# An antibody Fv against the strand and helices of HPQ03_16430

The site on the putative regulatory protein HPQ03_16430 posed a mixed chemical problem. Its strands offered small, nonpolar side chains, while the nearby helices and loops carried both hydrophobic and charged groups. A binder had to cover greasy surface without leaving polar atoms buried and unpaired. Every verdict on binding here came from computation on a predicted structure, and nothing was measured.

Target sequence: MEQNLLSIGFGSTVVADRVVAIVSPNSAPMKRLKDEAKKDKRLIDATHGRRTRAIIIMDSNHIVLSAIQAETVSQRYSTL

Starting Fv: VH: QITLKESGPTLVKPTQTLTLTCTFSGFLFINFVVSLSWIRQPPGKALEWLASIFWSDKKFYNPSLKSRLTVTKDTSKNQVVLTMTNMDPVDTATYYCARFDFLGFEYWGQGTLVTVSS VL: DIQMTQSPSSLSTSVGDRVTITCRASQDGGIYFAWYQQKPGKAPKLLIYDASKLQSGVASRFSGSGSGTDFTFTISSLQPEDVATYFCQQGNFFSSTFGQGTKLEIK

Co-folded model of the target and the binder:
Amino acid sequence: MEQNLLSIGFGSTVVADRVVAIVSPNSAPMKRLKDEAKKDKRLIDATHGRRTRAIIIMDSNHIVLSAIQAETVSQRYSTL
Amino acid sequence: QITLKESGPTLVKPTQTLTLTCTFSGFLFINFVVSLSWIRQPPGKALEWLASIFWSDKKFYNPSLKSRLTVTKDTSKNQVVLTMTNMDPVDTATYYCARFDFLGFEYWGQGTLVTVSS
Amino acid sequence: DIQMTQSPSSLSTSVGDRVTITCRASQDGGIYFAWYQQKPGKAPKLLIYDASKLQSGVASRFSGSGSGTDFTFTISSLQPEDVATYFCQQGNFFSSTFGQGTKLEIK
Repeated sequence: MEQNLLSIGFGSTVVADRVVAIVSPNSAPMKRLKDEAKKDKRLIDATHGRRTRAIIIMDSNHIVLSAIQAETVSQRYSTL
Repeated sequence: QITLKESGPTLVKPTQTLTLTCTFSGFLFINFVVSLSWIRQPPGKALEWLASIFWSDKKFYNPSLKSRLTVTKDTSKNQVVLTMTNMDPVDTATYYCARFDFLGFEYWGQGTLVTVSS
Repeated sequence: DIQMTQSPSSLSTSVGDRVTITCRASQDGGIYFAWYQQKPGKAPKLLIYDASKLQSGVASRFSGSGSGTDFTFTISSLQPEDVATYFCQQGNFFSSTFGQGTKLEIK
């Protein structure tokens, strides 16, 4: 089986075929999404202590945080 | 200048399969923050969400109808297609295509009334 | 799984009156909450998003508040053009649920 990896910064990747959406973290719904995922232990922080610039929604209902801007992560996704 | 338009049959017999097409323009369905959804409304009744599809090709369905629904996309044609099997008179409704951007459904098609009767 | 209960089902009141519509979710599971206006023969129009934020181009007499499971929609001074059915909505990436609607009429 062939799987494409999406780079999300600092050497971290996610399996592109498992990505649902890539969104900006700058809204109250997205802050609530992050908080609920953390509470349920579904949050994966790949920011390495930097500010969250993208939220990546996985089809497993995991939420992955990236310090790479959502537009940039989405552009990388589009070129796979 | 964003538009959504539903097309397909307006009359369907019980047990038949309904296929509806949403044709969109004015945005690129590659910008990841949006999904296209099918929402129906029986005459005089509440809105009911049916299905959503994201640019990533991920799909989500109303659990009560999941066995009857399929949503697909063809981004080269700016189209999203809904298929609903085993239609029944209770499925008579206006069917809408709408764009979701995580804040709400800001853009809706005009809707198409589908009547299910003998 | 989430059910939305909207109150009242219908309301008849006078021009200039304050209108209040409430919506209660069976559980706190959504990442967004919105209010829509729908006139006969038309698609719904988004009025309020994120529970309390006014959509662009919407009159300032419309407002929303609430969090968790209890949400309120208000028209501060009813105008003739506000005759419509109003719906609440809660949702996340995986699903969306609408309230049953409130028909608003003028006496």

Numbering ran sequentially along each chain, with no antibody numbering scheme. Each step was compared with the parent sequence, meaning the best design up to that point.

## Heavy-chain loops around target Val20

Step 1 was heavy Ser56Phe + Lys58Gln. Ser56 had hydrogen-bonded to the backbone of target Val19 and Val20, while Lys58 had bonded to the target Asp17 backbone and formed a salt bridge with Asp59. My guess from the model was that the pair greatly weakened binding. No reliable pose emerged. Losing both a hydroxyl and a positive charge probably undid this polar attachment.

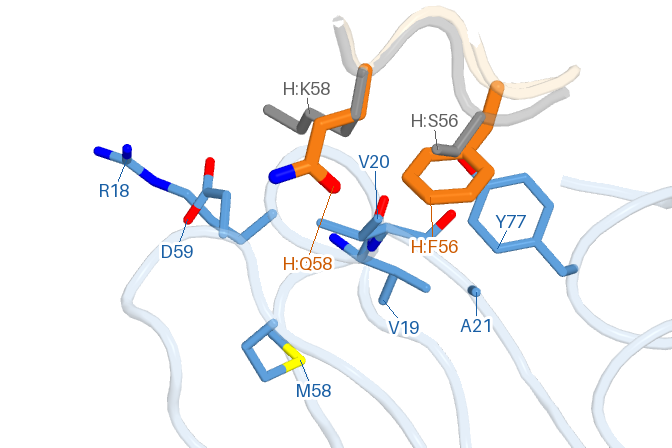
Heavy Ser56Phe + Lys58Gln overlaid on the parent pose near target Val19, Val20 and Asp59, with old side chains gray, new ones orange and target residues blue. Only one of the repeated predictions is pictured each time, with dashes for its possible hydrogen bonds; the text follows the consensus of the predictions, so the two can differ.

Step 2, heavy Lys58Glu + Phe60Ile, changed the same lysine and a ring that had rested on target Val20. Checked in silico, it looked like a major downgrade. The complex could not be placed with confidence. Glutamate may have repelled target Asp59, though the lost ring could also have mattered.

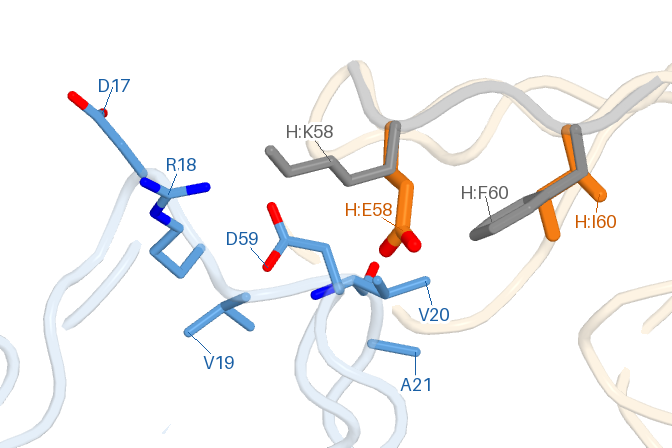
Heavy Lys58Glu + Phe60Ile overlaid on the parent pose near target Asp17, Val20 and Asp59.

Step 3, heavy Phe54Leu + Lys58Gln, replaced the salt-bridging lysine and a ring lying against target Val20 and Ala21. Against the parent sequence, its predicted binding was judged far worse. Its contacts remained uncertain. Every variant lacking Lys58 had fared badly, which suggested a need for it, although it was never changed alone.

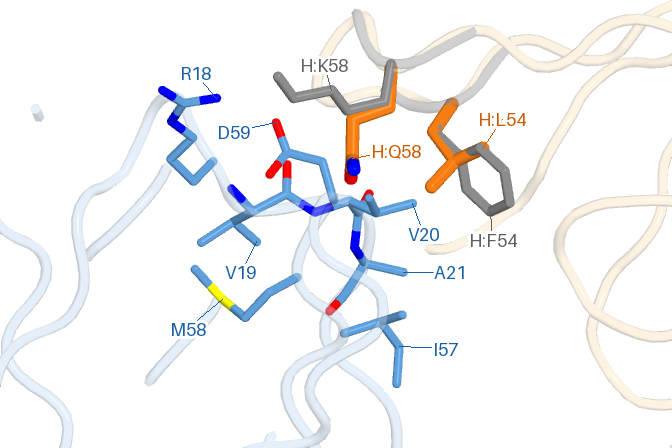
Heavy Phe54Leu + Lys58Gln overlaid on the parent pose near target Val20, Ala21 and Asp59.

Step 4 was heavy Phe32Trp + Phe60Pro, at residues that had touched target Glu71 and Val20, respectively. The variant was expected to bind far less avidly than the parent sequence. No convincing arrangement was found. Proline may have distorted the heavy-chain backbone, or tryptophan may have been too bulky.

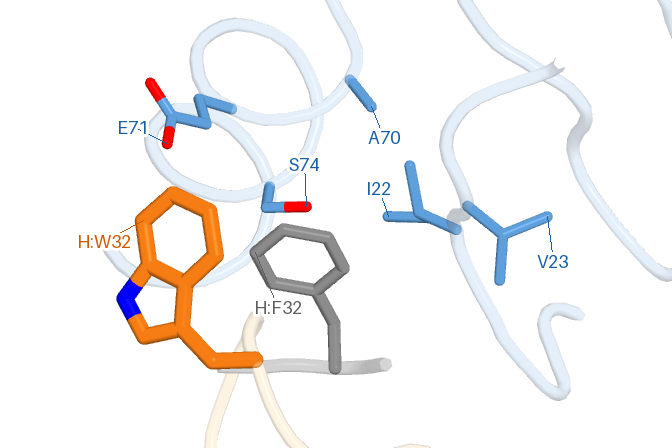
Heavy Phe32Trp overlaid on the parent pose near target Ile22, Glu71 and Ser74.

Step 5, heavy Ser56Val + Phe60Arg, altered the backbone-bonding serine and the ring on target Val20. Binding-wise, the variant was predicted to be severely impaired. Its placement was unresolved, but valine lacked a hydroxyl, and arginine would have brought charge to a nonpolar contact. The starting Fv remained the parent sequence.

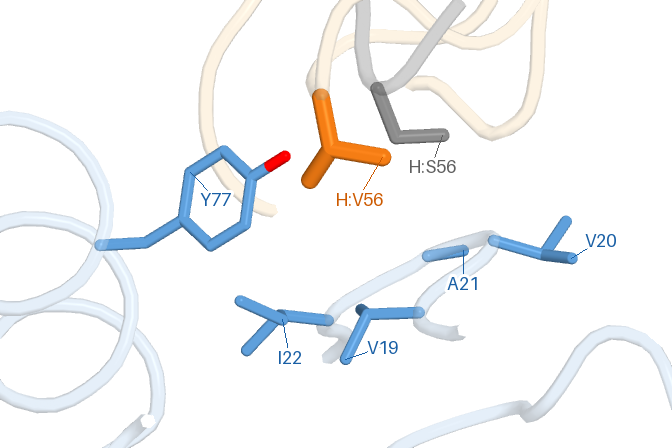
Heavy Ser56Val beside target Val19, Val20 and Tyr77.

## The patch at target Val23, Pro29 and Met30

Step 6 was heavy Phe102Leu + light Tyr32Phe. The heavy phenylalanine had contacted target Val23 and Met30, while the light tyrosine had only grazed target Pro29 and Arg32. Prediction: these mutations greatly strengthened binding, and both were carried forward.

Heavy Leu102 kept the Val23 contact, and light Phe32 settled against Pro29 and Met30. Light Phe93 gained target Ala21 and lost Leu33. The smaller leucine may have made room for a ring that, without its hydroxyl, better suited this nonpolar patch, but neither mutation was tested alone.

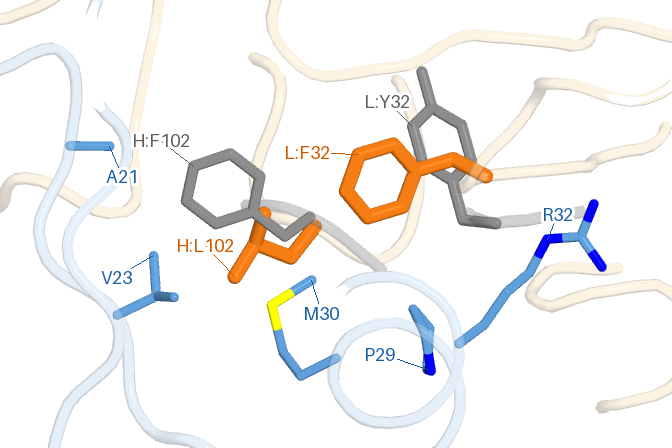
Heavy Phe102Leu + light Tyr32Phe beside target Val23, Pro29 and Met30.

## The strand from target Val20 to Val23

Step 7 was heavy Val33Tyr + Phe54Lys. Val33 had leaned on target Val23, and Phe54 on Val20 and Ala21. My reading of the prediction was that binding became much weaker. Both new side chains only brushed the strand, heavy Ser56 lost its hydrogen bond and packing with Val20, and heavy Lys58 lost Val19. Added bulk and charge seemed to have loosened the neighbouring contacts too.

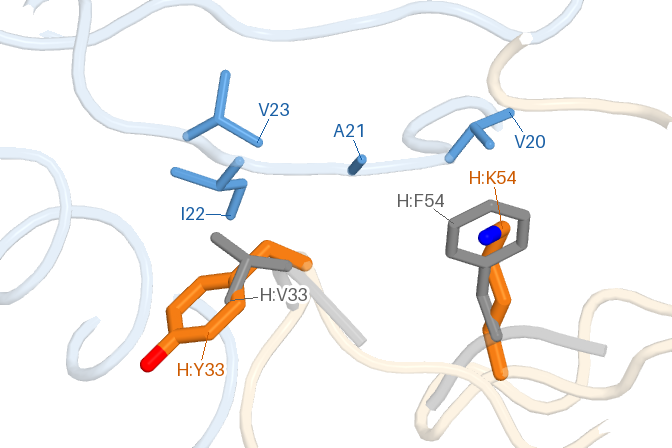
Heavy Val33Tyr + Phe54Lys along target Val20 to Val23.

Step 8, heavy Phe54Trp + Ser56Ile, changed the ring over target Val20 and Ala21 and the serine bonded to the nearby backbone. In silico, it looked like a steep downgrade. Trp54 kept the ring's contacts, while Ile56 touched target Val19, Val20 and Tyr77 without the hydrogen bonds. Nonpolar contact apparently could not replace them.

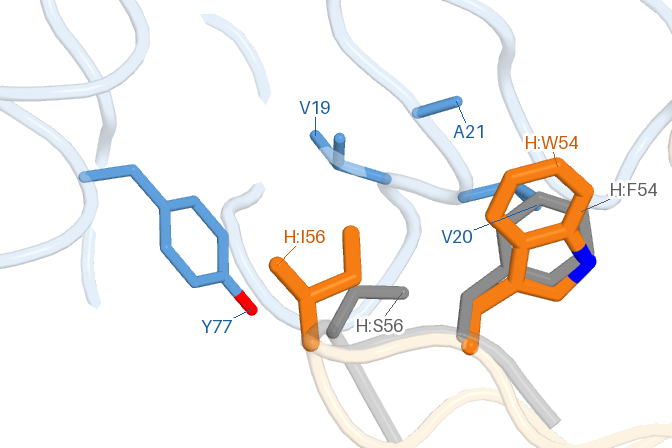
Heavy Phe54Trp + Ser56Ile beside target Val19, Val20, Ala21 and Tyr77.

Step 9, heavy Phe54Asp + Leu102Ile, replaced that same ring and the leucine on target Val23. Its computed binding was judged far worse than that of the parent sequence. No dependable pose resulted. Burying aspartate against nonpolar residues was a plausible cost, and the effect of isoleucine could not be separated from it.

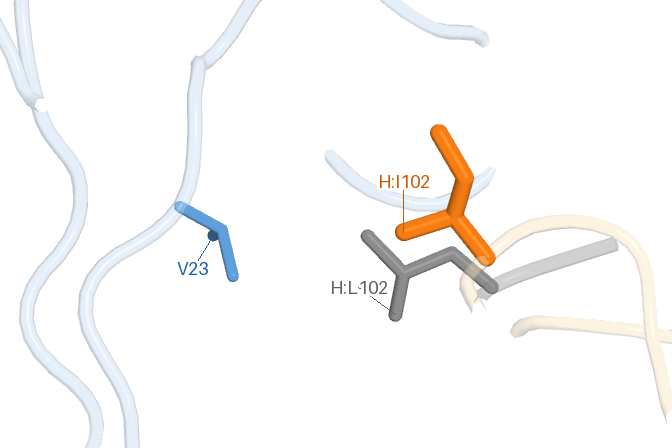
Heavy Leu102Ile overlaid on the parent pose beside target Val23.

## Light CDR3 and the heavy-chain strand contacts

Step 10 was light Gly30Phe + Phe93Ala. Gly30 had scarcely reached target Arg32, whereas Phe93 had nestled among target Ala21, Val23, Met30 and Ile57. The variant was predicted to bind much less avidly than the parent sequence. Its geometry was uncertain. Alanine probably left that hydrophobic cluster uncovered, and replacing glycine may also have strained light CDR1.

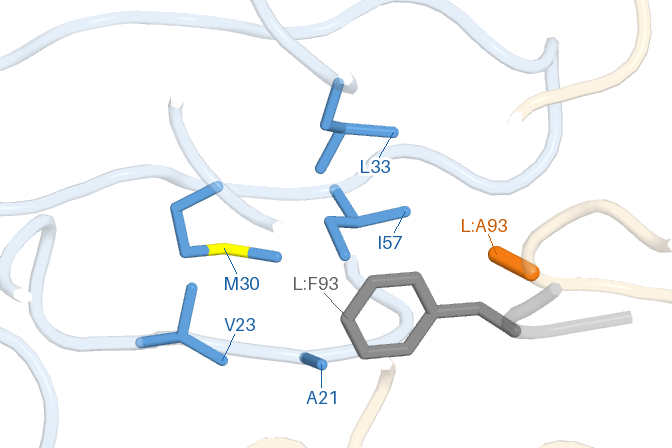
Light Phe93Ala among target Ala21, Val23, Met30 and Ile57.

Step 11, heavy Val33Ala + Phe54Trp, shrank the residue on target Val23 and enlarged the ring on Val20 and Ala21. Binding-wise, the modelled variant was improved, and it became the parent sequence.

Ala33 only skimmed target Ile22 and Val23, Trp54 retained the ring's partners, and heavy Phe32 gained a backbone-to-backbone hydrogen bond with Ile22. Alanine may have let the loop approach the strand more closely. The contrast with step 8 suggested that Ile56 had been the liability there, or that Trp54 needed the smaller residue at heavy position 33.

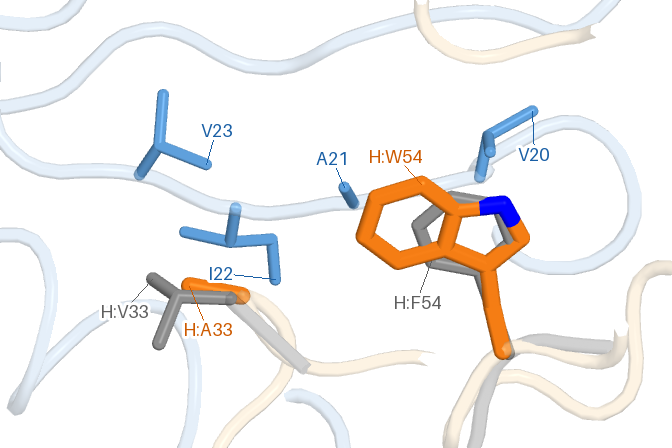
Heavy Val33Ala + Phe54Trp along target Val20 to Val23.

Step 12, heavy Ser56Asp + light Phe93Met, changed the serine bonded to target Val19 and Val20 and the ring in the hydrophobic cluster. Prediction: the pair sharply weakened binding. No trustworthy complex was obtained. Aspartate could not ordinarily donate a hydrogen bond as serine did, and flexible methionine may have filled the cluster less well.

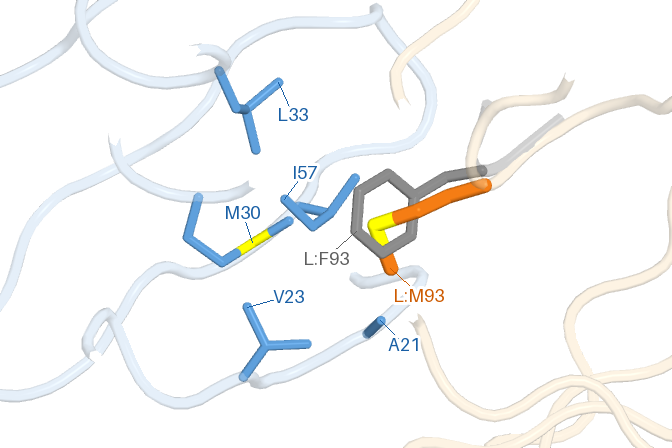
Light Phe93Met overlaid on the parent pose among target Ala21, Val23, Met30 and Ile57.

Step 13 was heavy Phe32Leu + light Phe94Asn. Besides its backbone bond, heavy Phe32 had contacted target Ile22, Ser74 and Tyr77, while light Phe94 had covered target Ile57 and Asn61. My guess from the computation was that binding fell steeply. Leu32 kept the backbone bond and touched target Ala21, Ile22 and Tyr77, but Asn94 hardly reached Asn61. Uncovering Ile57 seemed the likelier cause.

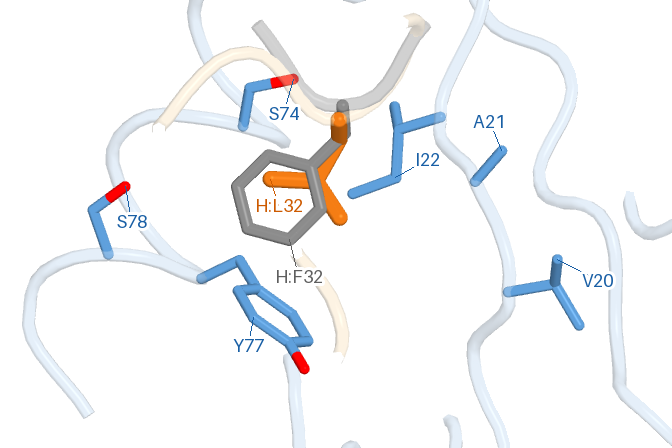
Heavy Phe32Leu beside target Ala21, Ile22 and Tyr77.

## Heavy CDR1 and the periphery

Step 14, heavy Phe32Leu + Trp55Ala, paired the same mutation beside target Ile22 with removal of a tryptophan that by then had no stable target contact. Checked in silico, it looked like an upgrade, and both mutations were kept.

Leu32 held the backbone bond and packed against target Ile22, Ser74 and Tyr77, while Ala55 made no lasting contact. These contacts did not explain the gain. Leucine was evidently acceptable here, which cast further suspicion on light Asn94 in step 13.

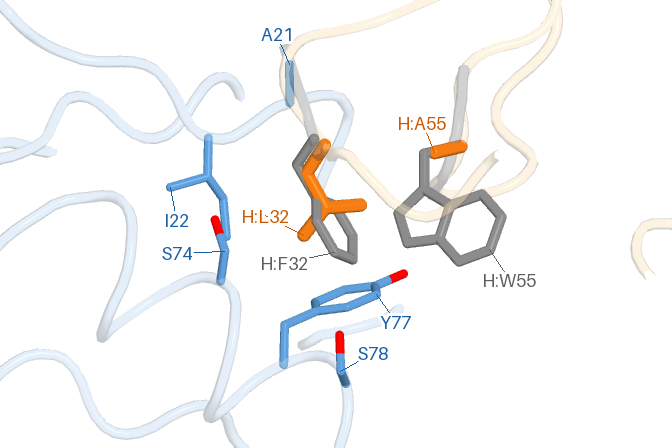
Heavy Phe32Leu + Trp55Ala with target Ile22, Ser74 and Tyr77.

Step 15, light Gln55His + Ser95Thr, changed residues with no persistent target contact. Against the parent sequence, its predicted binding was judged about equivalent, and the mutations were not kept. Neither new side chain engaged the target, which probably explained the indifference.

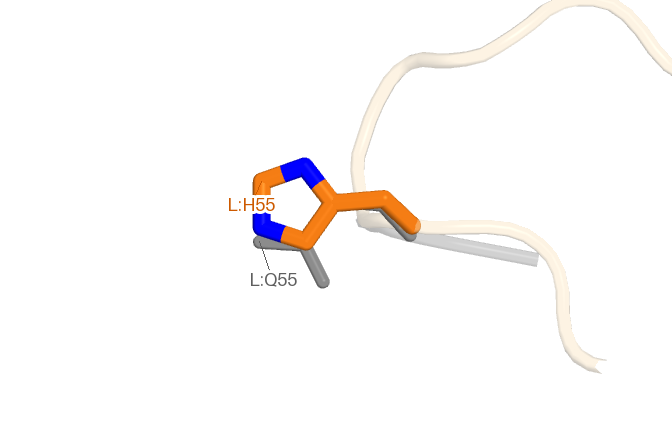
Light Gln55His, with no target residue close enough to be drawn.

## The whole interface

The best design came from step 14 and carried heavy Phe32Leu + Val33Ala + Phe54Trp + Trp55Ala + Phe102Leu, together with light Tyr32Phe. It was predicted to bind far better than the starting Fv, with a confidently modelled interface.

Final Fv: VH: QITLKESGPTLVKPTQTLTLTCTFSGFLFINLAVSLSWIRQPPGKALEWLASIWASDKKFYNPSLKSRLTVTKDTSKNQVVLTMTNMDPVDTATYYCARFDLLGFEYWGQGTLVTVSS VL: DIQMTQSPSSLSTSVGDRVTITCRASQDGGIFFAWYQQKPGKAPKLLIYDASKLQSGVASRFSGSGSGTDFTFTISSLQPEDVATYFCQQGNFFSSTFGQGTKLEIK

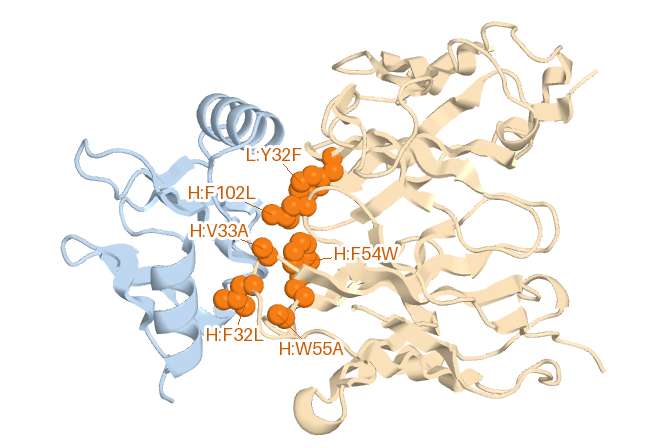
The final complex, with the target pale blue, the binder pale orange and side chains that differ from the start as orange spheres.

The predictions favored polar anchors set within hydrophobic packing. Heavy Ser56 supplied a small hydroxyl for the backbone of target Val19 and Val20, heavy Lys58 a positive charge for target Asp59, and heavy Leu32 a backbone partner for target Ile22. Light Asp50 paired with target Arg32, but was never varied.

Around these anchors, the favored design placed aromatic rings at heavy 54 and 60 over target Val20, at light 32 over Pro29 and Met30, and at light 93 and 94 around Ile57. Smaller aliphatic residues, alanine at heavy 33 and leucine at heavy 102, suited the surface near target Val23.

Because mutations came in pairs, these individual preferences remained inferences. Within that limit, the predictions argued against replacing heavy Ser56 or Lys58, putting charge at heavy 54 or 60, crowding heavy 33, or removing the rings at light 93 and 94.